# Reading a Helical Interface on a Rhodanese Domain

Y120 is the only aromatic residue at this target site. It lies in a loop between D119 and P121, and much of the surface around it is acidic: D20, D23, D29, D48 and D119 all lie within the binder's reach. Among these charges sits a greasy patch made by L25, L26 and M28. A binder here has to satisfy two kinds of surface at once, covering the leucines while answering the acids.

The target is a rhodanese domain-containing protein from Veronia, and the chain modelled may be one domain of it. Rhodanese domains are a widespread fold, often linked to sulfur transfer.

Target sequence: MLLTSNEIVEKAKVRIKEVDAQDFLLNMDKYVVIDVREKNELDDGYIDGSVHIPRGTLEMNILKLLSDTLKVTNIEHQPIMLYCRTGARSALSADALQGMGFKEVYSLAGGFKKWQELDYPTVSKK

The binder is a minibinder of 86 residues that meets the target with two helices.

Starting design: DQEKREREEKQKKVIFELLVNKLGVPEEDREEVEEIVERFFETPEFEKIAEKYSGGHRGYRLYPAPFAPLKEPVEELLRRRGRRRR

The two are predicted to dock like this:
């Protein structure tokens, strides 16, 4: 029997850690923040300071980002906040990164949609 | 400019709601908390915070930054009001 997308997301959410928007806002400096949405979704805005790595290439690019670009020394324990539009893709992403051995991976509960509903700061390209 | 003023009004609202939610501000004290927030944005302390984060690359840090210095004044207000409750 096939699982629905909601079912696999809920299974991932049991295994991963979610952080609500208020707690994230107060503690943003702790995290490397990664936007896993598709490139065109950023046209509506994104969270300032986030790095864009689409969900489909996340696993292939995360170590390069942390090691080479950001020069993180304790990569396994670097707090990472993942977000997408609603929290589903980022929950699956956090689950995948935990499977790679990352110890401090989080998903933003409610995603960018909730962030916008709370009128929290965003950046647009123009 | 006008964009800066609009951003600060949004920031005040966000900070106010953070204080209310994280410190448990009852409804009867919220107007006074809002005044505390408004006045903080007029202080040299806020101006220093705004300068510290004005490089444009860390604007998100500016948004929650007033929470820390505002926490104690609001907690003191609540302690004073809490001693007068039944």

On the binder's helix 1, V14 packs against the target's Y120, L18 against Q22 and L26, and N21 against Q22, while K22 forms a salt bridge with D23 and also lies against L26. On helix 4, Y60 touches M28 and D48, R61 pairs with D29, Y63 meets P121, P64 covers L25 and L26, and F67 adds an aromatic ring over L26.

Structures and outcomes alike are computed, not measured: each ranking reflects how a structure prediction model scores that variant's interface. Each round makes one substitution in the baseline, the best-ranked design so far.

## The Leucine Patch and Its Polar Rim

The first round is K22->P, on helix 1. In the starting design, K22 combines a salt bridge to the target's D23 with packing on L26. Proline has no charge, and it fits poorly within a helix because its ring removes the backbone's hydrogen-bonding NH.

The variant ranks far worse, and the baseline stays as it is. The model no longer settles on a confident pose, so there are no new contacts to read. The likely reason is proline's disruption of the helix, which would disturb the neighbouring contacts too.

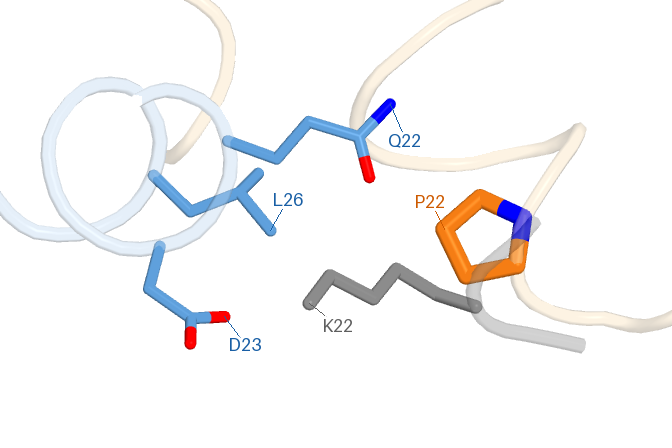
K22->P laid onto the earlier design's pose, near the target's Q22, D23 and L26; the old side chain is gray, the new one orange and the target's residues blue. The close-ups each come from a single predicted structure, whose polar contacts are dashed; the text goes by what most predictions agree on, which may be fewer bonds.

The second round turns to helix 4 with P64->V. P64 packs on the target's L25 and L26, and valine is also compact and nonpolar.

This substitution ranks better and becomes the new baseline. V64 keeps both leucine contacts. Elsewhere, N21 gains a hydrogen bond to the target's Q22, and Y60 gains one to D29 while giving up its packing on D48. Valine probably suits the patch because it stays small and greasy without proline's constraint on the helix.

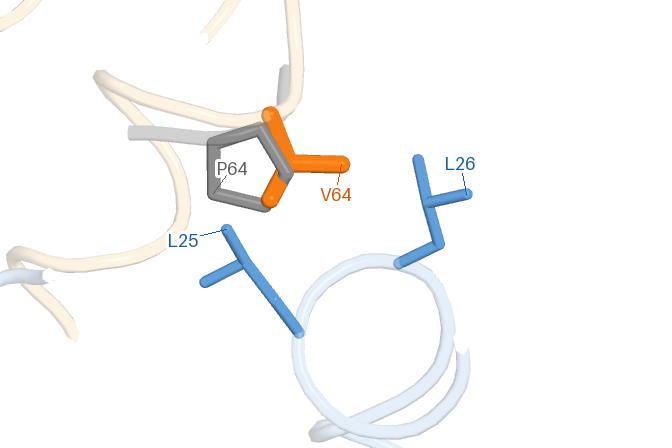
P64->V beside the target's L25 and L26.

Y60, also on helix 4, now packs on the target's M28 and D29 and hydrogen-bonds to D29. The third round is Y60->Q, which replaces an aromatic ring bearing a hydroxyl with a smaller, wholly polar side chain.

Predicted affinity decreases sharply, and V64 remains the latest change carried forward. Again the model offers no confident pose. Glutamine can still hydrogen-bond, so the loss of the large aromatic surface beside M28 is the more likely problem.

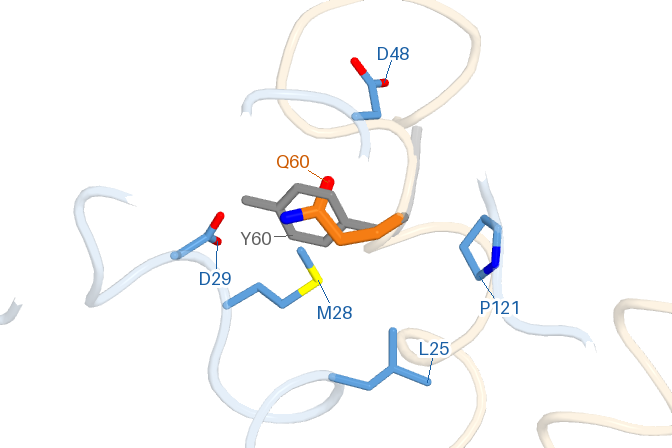
Y60->Q laid onto the earlier design's pose, near the target's L25, M28, D29, D48 and P121.

In the fourth round the substitution is N21->H, on helix 1. N21 packs on the target's Q22 and hydrogen-bonds to it. Histidine is larger, and it too can form hydrogen bonds.

The variant is predicted to improve binding, and it becomes the baseline. H21 still packs on Q22, but its hydrogen bond now goes to D20. Nearby, E17 picks up hydrogen bonds to Q22 and Y120. Histidine's greater size may help it reach the acidic D20, although the contacts cannot show how much of the gain comes from H21 itself and how much from E17.

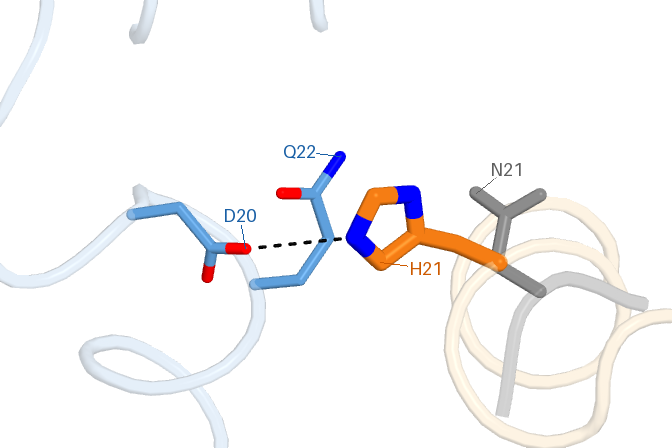
N21->H beside the target's D20 and Q22.

## From the D119 Loop Back to L26

K10 sits near the start of helix 1, where it packs on the target's D119. The fifth round, K10->Y, exchanges a flexible, positively charged chain for a bulky aromatic one.

The result ranks far worse than the baseline, which is kept. No confident pose emerges. A rigid ring may be awkward at this position, but without a reliable model the contacts do not explain the size of the drop.

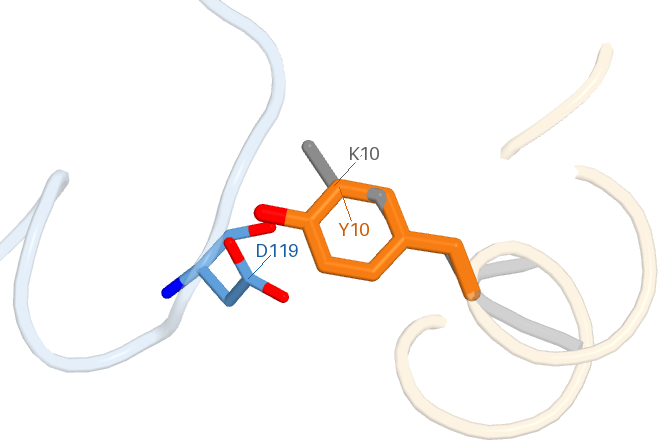
K10->Y laid onto the earlier design's pose, near the target's D119.

The sixth round returns to the leucine patch with V64->F. V64 covers the target's L25 and L26, and phenylalanine offers a much larger nonpolar surface.

Binding is predicted to be impaired, so V64 stays. F64 actually touches more of the target, reaching M28 and D29 as well as both leucines, and Y60 gains packing on D48 and P121. Meanwhile E17 loses its hydrogen bonds to Q22 and Y120, and H21 loses the one to D20. The larger ring may be accommodated only at the expense of these polar contacts on the other helix. More contact does not amount to a better interface here.

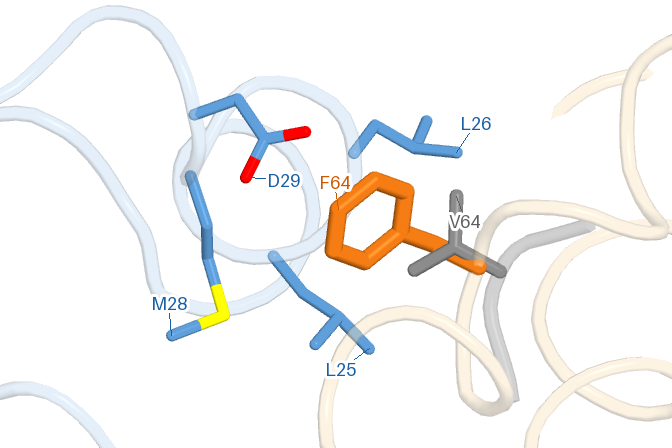
V64->F beside the target's L25, L26, M28 and D29.

F67, further along helix 4, lays its ring on the target's L26. The seventh round is F67->L, which remains nonpolar but gives up the aromatic ring.

The variant falls far below the baseline and is not carried forward. L67 makes only marginal contact with L26. V14 gains packing on D119, and H21 now hydrogen-bonds to D23 instead of D20, but both of E17's hydrogen bonds vanish. Leucine is greasy enough, so what is missing is probably the breadth of an aromatic ring.

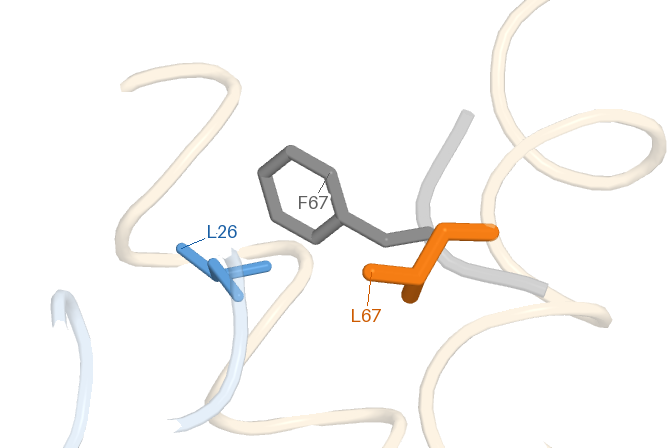
F67->L beside the target's L26.

## Helix 1 Between Q22 and Y120

E17 hydrogen-bonds to the target's Q22 and Y120 and packs on Q22 and L118. The eighth round, E17->R, reverses its charge and lengthens the side chain.

The substitution ranks worse, leaving E17 in place. R17 only grazes L118 and D119, and its hydrogen bonds are gone, as is H21's to D20. Although D119 is acidic, a positive charge here does not make up for the losses. The missing links to Q22 and Y120 are the likeliest cause.

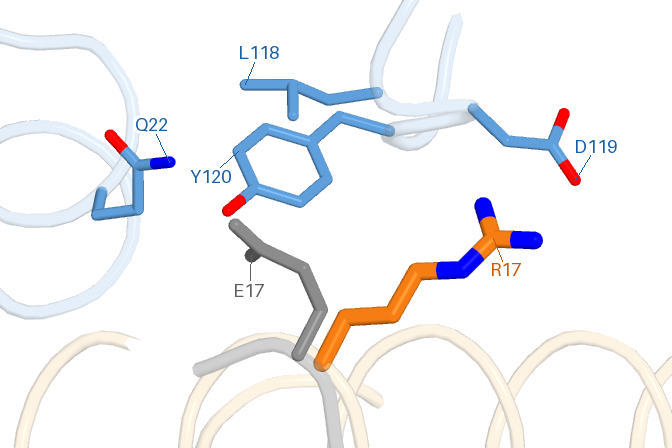
E17->R near the target's Q22, L118, D119 and Y120.

The ninth round stays at the same position with E17->D. This keeps the negative charge of E17, which bonds to Q22 and Y120, but shortens the side chain.

Here the ranking is better, and D17 joins V64 and H21 in the baseline. D17 preserves both hydrogen bonds and now packs on Y120, while contact with L118 disappears. K22 also gains packing on D23. The shorter acid seems to fit more closely against the tyrosine while doing the same polar work.

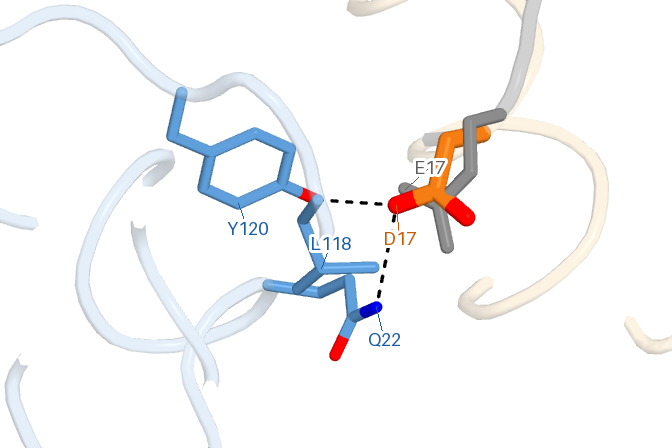
E17->D beside the target's Q22, L118 and Y120.

The tenth round goes back to the start of helix 1 with K10->R. In the current baseline, K10 both packs on the target's D119 and forms a salt bridge with it. Arginine is also positively charged.

The two designs rank about level, and K10 is retained. R10 repeats both contacts with D119, as one would expect from a swap that conserves charge.

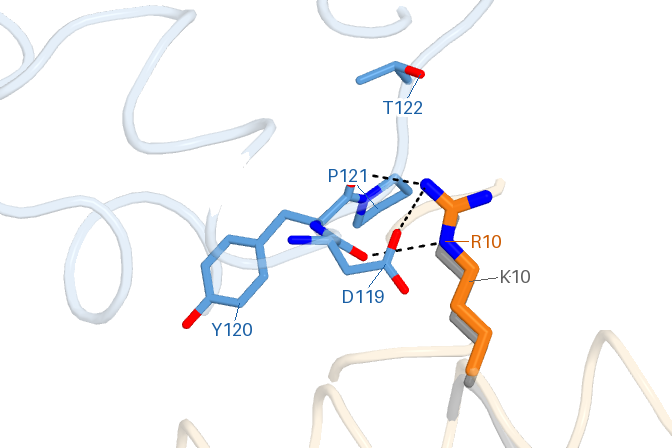
K10->R near the target's D119, Y120, P121 and T122.

## The Loop Before Helix 4, and the Ring at Position 67

H57 lies in the loop leading to helix 4 and has no steady contact with the target. The eleventh round, H57->R, places a long, positively charged side chain there, on a binder facing an acidic surface.

Predicted affinity hardly moves, and the baseline is unchanged. R57 does no more than brush D48. A contact that slight probably adds too little to matter.

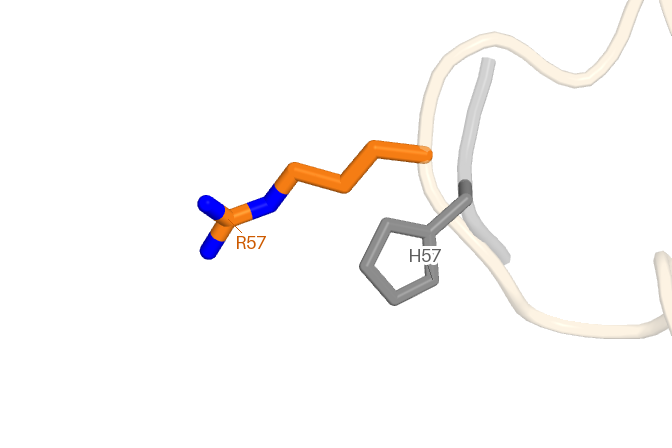
H57->R in the binder's loop, with no target residue close enough to be drawn.

In the twelfth round, F67->Y adds a hydroxyl to the ring that packs on the target's L26.

The variant performs about as well as the baseline, and F67 is kept. Y67 holds the same packing on L26. The shared aromatic ring plausibly explains the tie, with the hydroxyl making no recorded contact of its own.

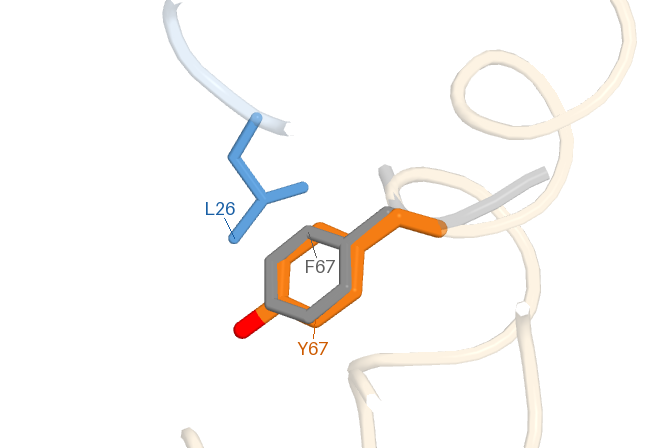
F67->Y beside the target's L26.

## Helix 1 Along the Acidic Surface

D17 hydrogen-bonds to the target's Q22 and Y120 and packs on Y120. The thirteenth round, D17->G, removes the side chain altogether.

This ranks worse, so D17 remains. G17 has no steady contact with the target, and K22's packing on D23 is lost as well. The missing hydrogen bonds are a natural explanation, though glycine may also loosen the helix.

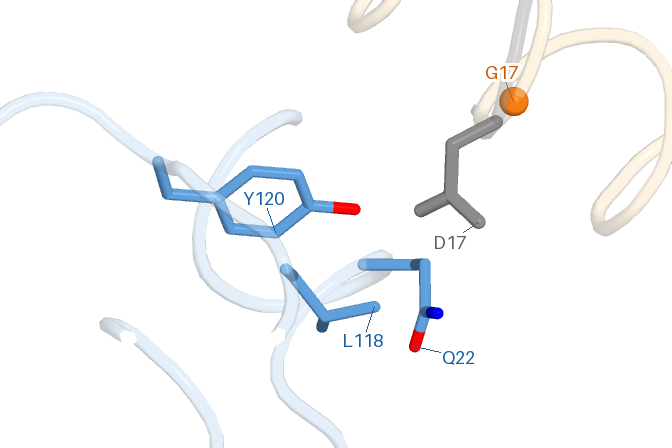
D17->G near the target's Q22, L118 and Y120.

K13, one turn before D17, forms a salt bridge with the target's D119. The fourteenth round is K13->R, exchanging one positive side chain for another.

No meaningful change in rank follows, and the baseline keeps K13. R13 makes the same salt bridge, so the equal charge probably accounts for the equal result.

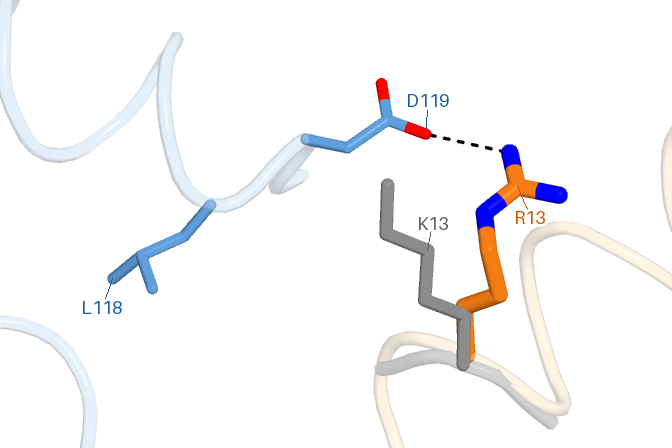
K13->R near the target's L118 and D119.

The fifteenth round is H21->K. H21 packs on the target's Q22 and hydrogen-bonds to D20, and lysine brings a full positive charge close to that acid.

Predicted affinity decreases, and H21 is retained. K21 still packs on Q22 but makes no contact with D20, and K22 loses its packing on D23. Charge alone evidently does not secure D20 in the model, and the lost hydrogen bond is the likely cost.

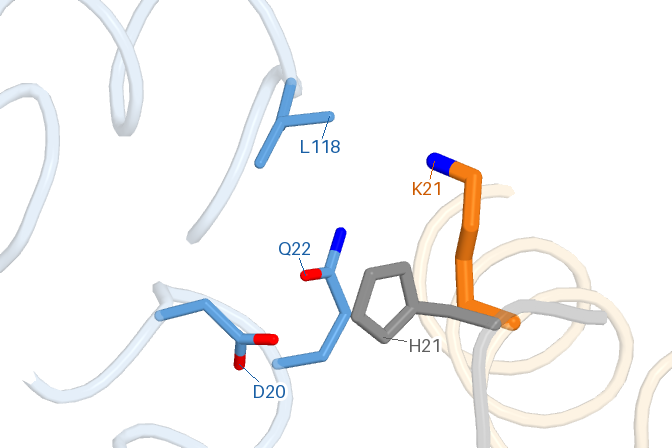
H21->K near the target's D20, Q22 and L118.

At the neighbouring position, K22 packs on the target's D23 and L26 and forms a salt bridge with D23. The sixteenth round, K22->E, turns that attraction into a meeting of like charges.

The variant nevertheless ranks about the same, and K22 stays. E22 keeps its packing on L26 but sits close to D23 with the same charge. K13's salt bridge to D119 and D17's packing on Y120 also drop out. The contacts look poorer, and they do not explain why the ranking holds.

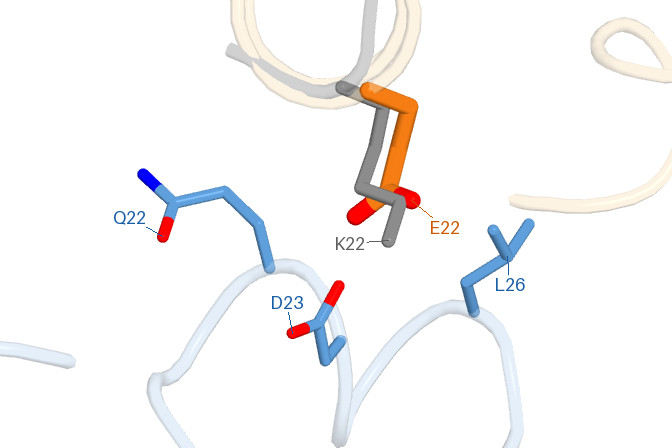
K22->E near the target's Q22, D23 and L26.

The seventeenth round is H21->Y, again beginning from a histidine that packs on the target's Q22 and bonds to D20. Tyrosine is larger and aromatic, with a hydroxyl.

It ranks level with the baseline, which keeps H21. Y21 retains the hydrogen bond to D20, adds one to D23, and packs on D20, Q22 and D23, while K22 gives up its packing on D23. Keeping the D20 link may be what holds the ranking steady, yet the additional contacts bring no predicted gain.

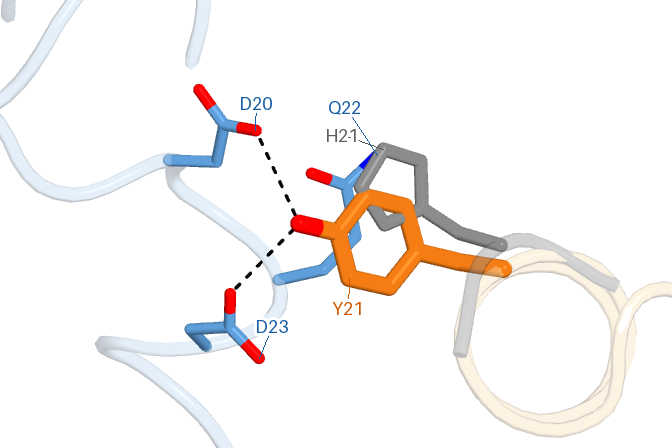
H21->Y beside the target's D20, Q22 and D23.

The eighteenth round is K10->L. K10 packs on the target's D119 and pairs with its charge, whereas leucine can only pack.

The ranking is essentially unchanged, and K10 remains. L10 still lies against D119 without the salt bridge. At the edge of the interface, that charge pair appears to contribute little to the prediction.

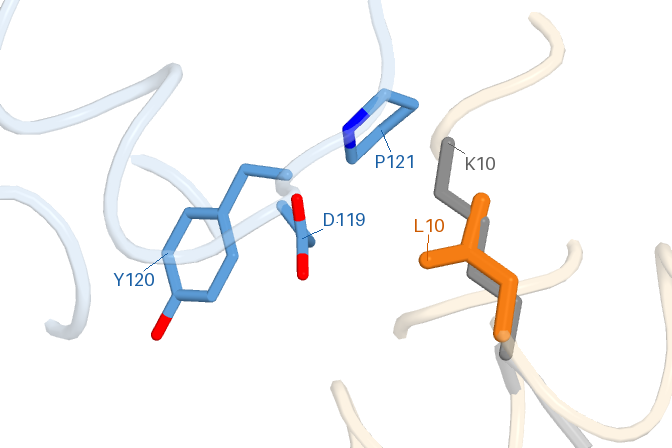
K10->L near the target's D119, Y120 and P121.

## The Whole Interface

The best design carries three substitutions, P64->V, N21->H and E17->D, and ranks far better than the starting design. Its interface is modelled with confidence.

Final design: DQEKREREEKQKKVIFDLLVHKLGVPEEDREEVEEIVERFFETPEFEKIAEKYSGGHRGYRLYVAPFAPLKEPVEELLRRRGRRRR

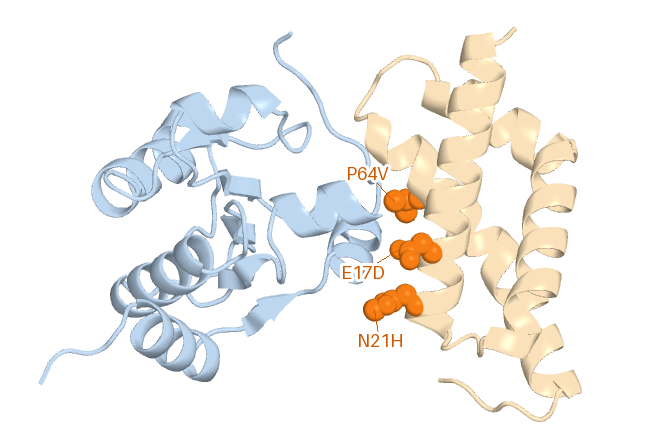
The whole final complex, with the target in pale blue, the binder in pale orange and the side chains that differ from the start shown as orange spheres.

## What This Target Wants from a Binder

For the leucine patch, the predictions favor a compact, nonpolar side chain at position 64: valine ranks above both proline and the larger phenylalanine. Position 67 calls for an aromatic ring over L26, with phenylalanine and tyrosine equivalent and leucine far weaker. Tyrosine at position 60 serves M28 and D29 together, and glutamine is a poor replacement.

On helix 1, position 17 favors a short acid that hydrogen-bonds to Q22 and Y120. Aspartate ranks above glutamate, while arginine and glycine lose those bonds and rank worse. Position 21 favors a side chain that packs on Q22 and hydrogen-bonds to D20, which histidine and tyrosine both do and lysine does not.

The acidic surface invites positive charge, but the predictions reward it unevenly. Lysine and arginine are interchangeable at position 13, where no uncharged residue was tried. Position 10 tolerates lysine, arginine or leucine but not tyrosine, for reasons that remain unclear. Position 22 accepts even glutamate, so its salt bridge to D23 looks dispensable in the model, whereas proline there is to be avoided. Position 57 seems to matter little.

V14, L18, R61 and Y63 also touch the target in the final model, against Y120, the Q22 and leucine surface, D29 and P121 respectively. None was varied, so their importance is presumed from contacts alone. Overall, the predictions favor intact helices, side chains sized to the leucine patch, and well-placed hydrogen bonds over simply adding bulk or charge.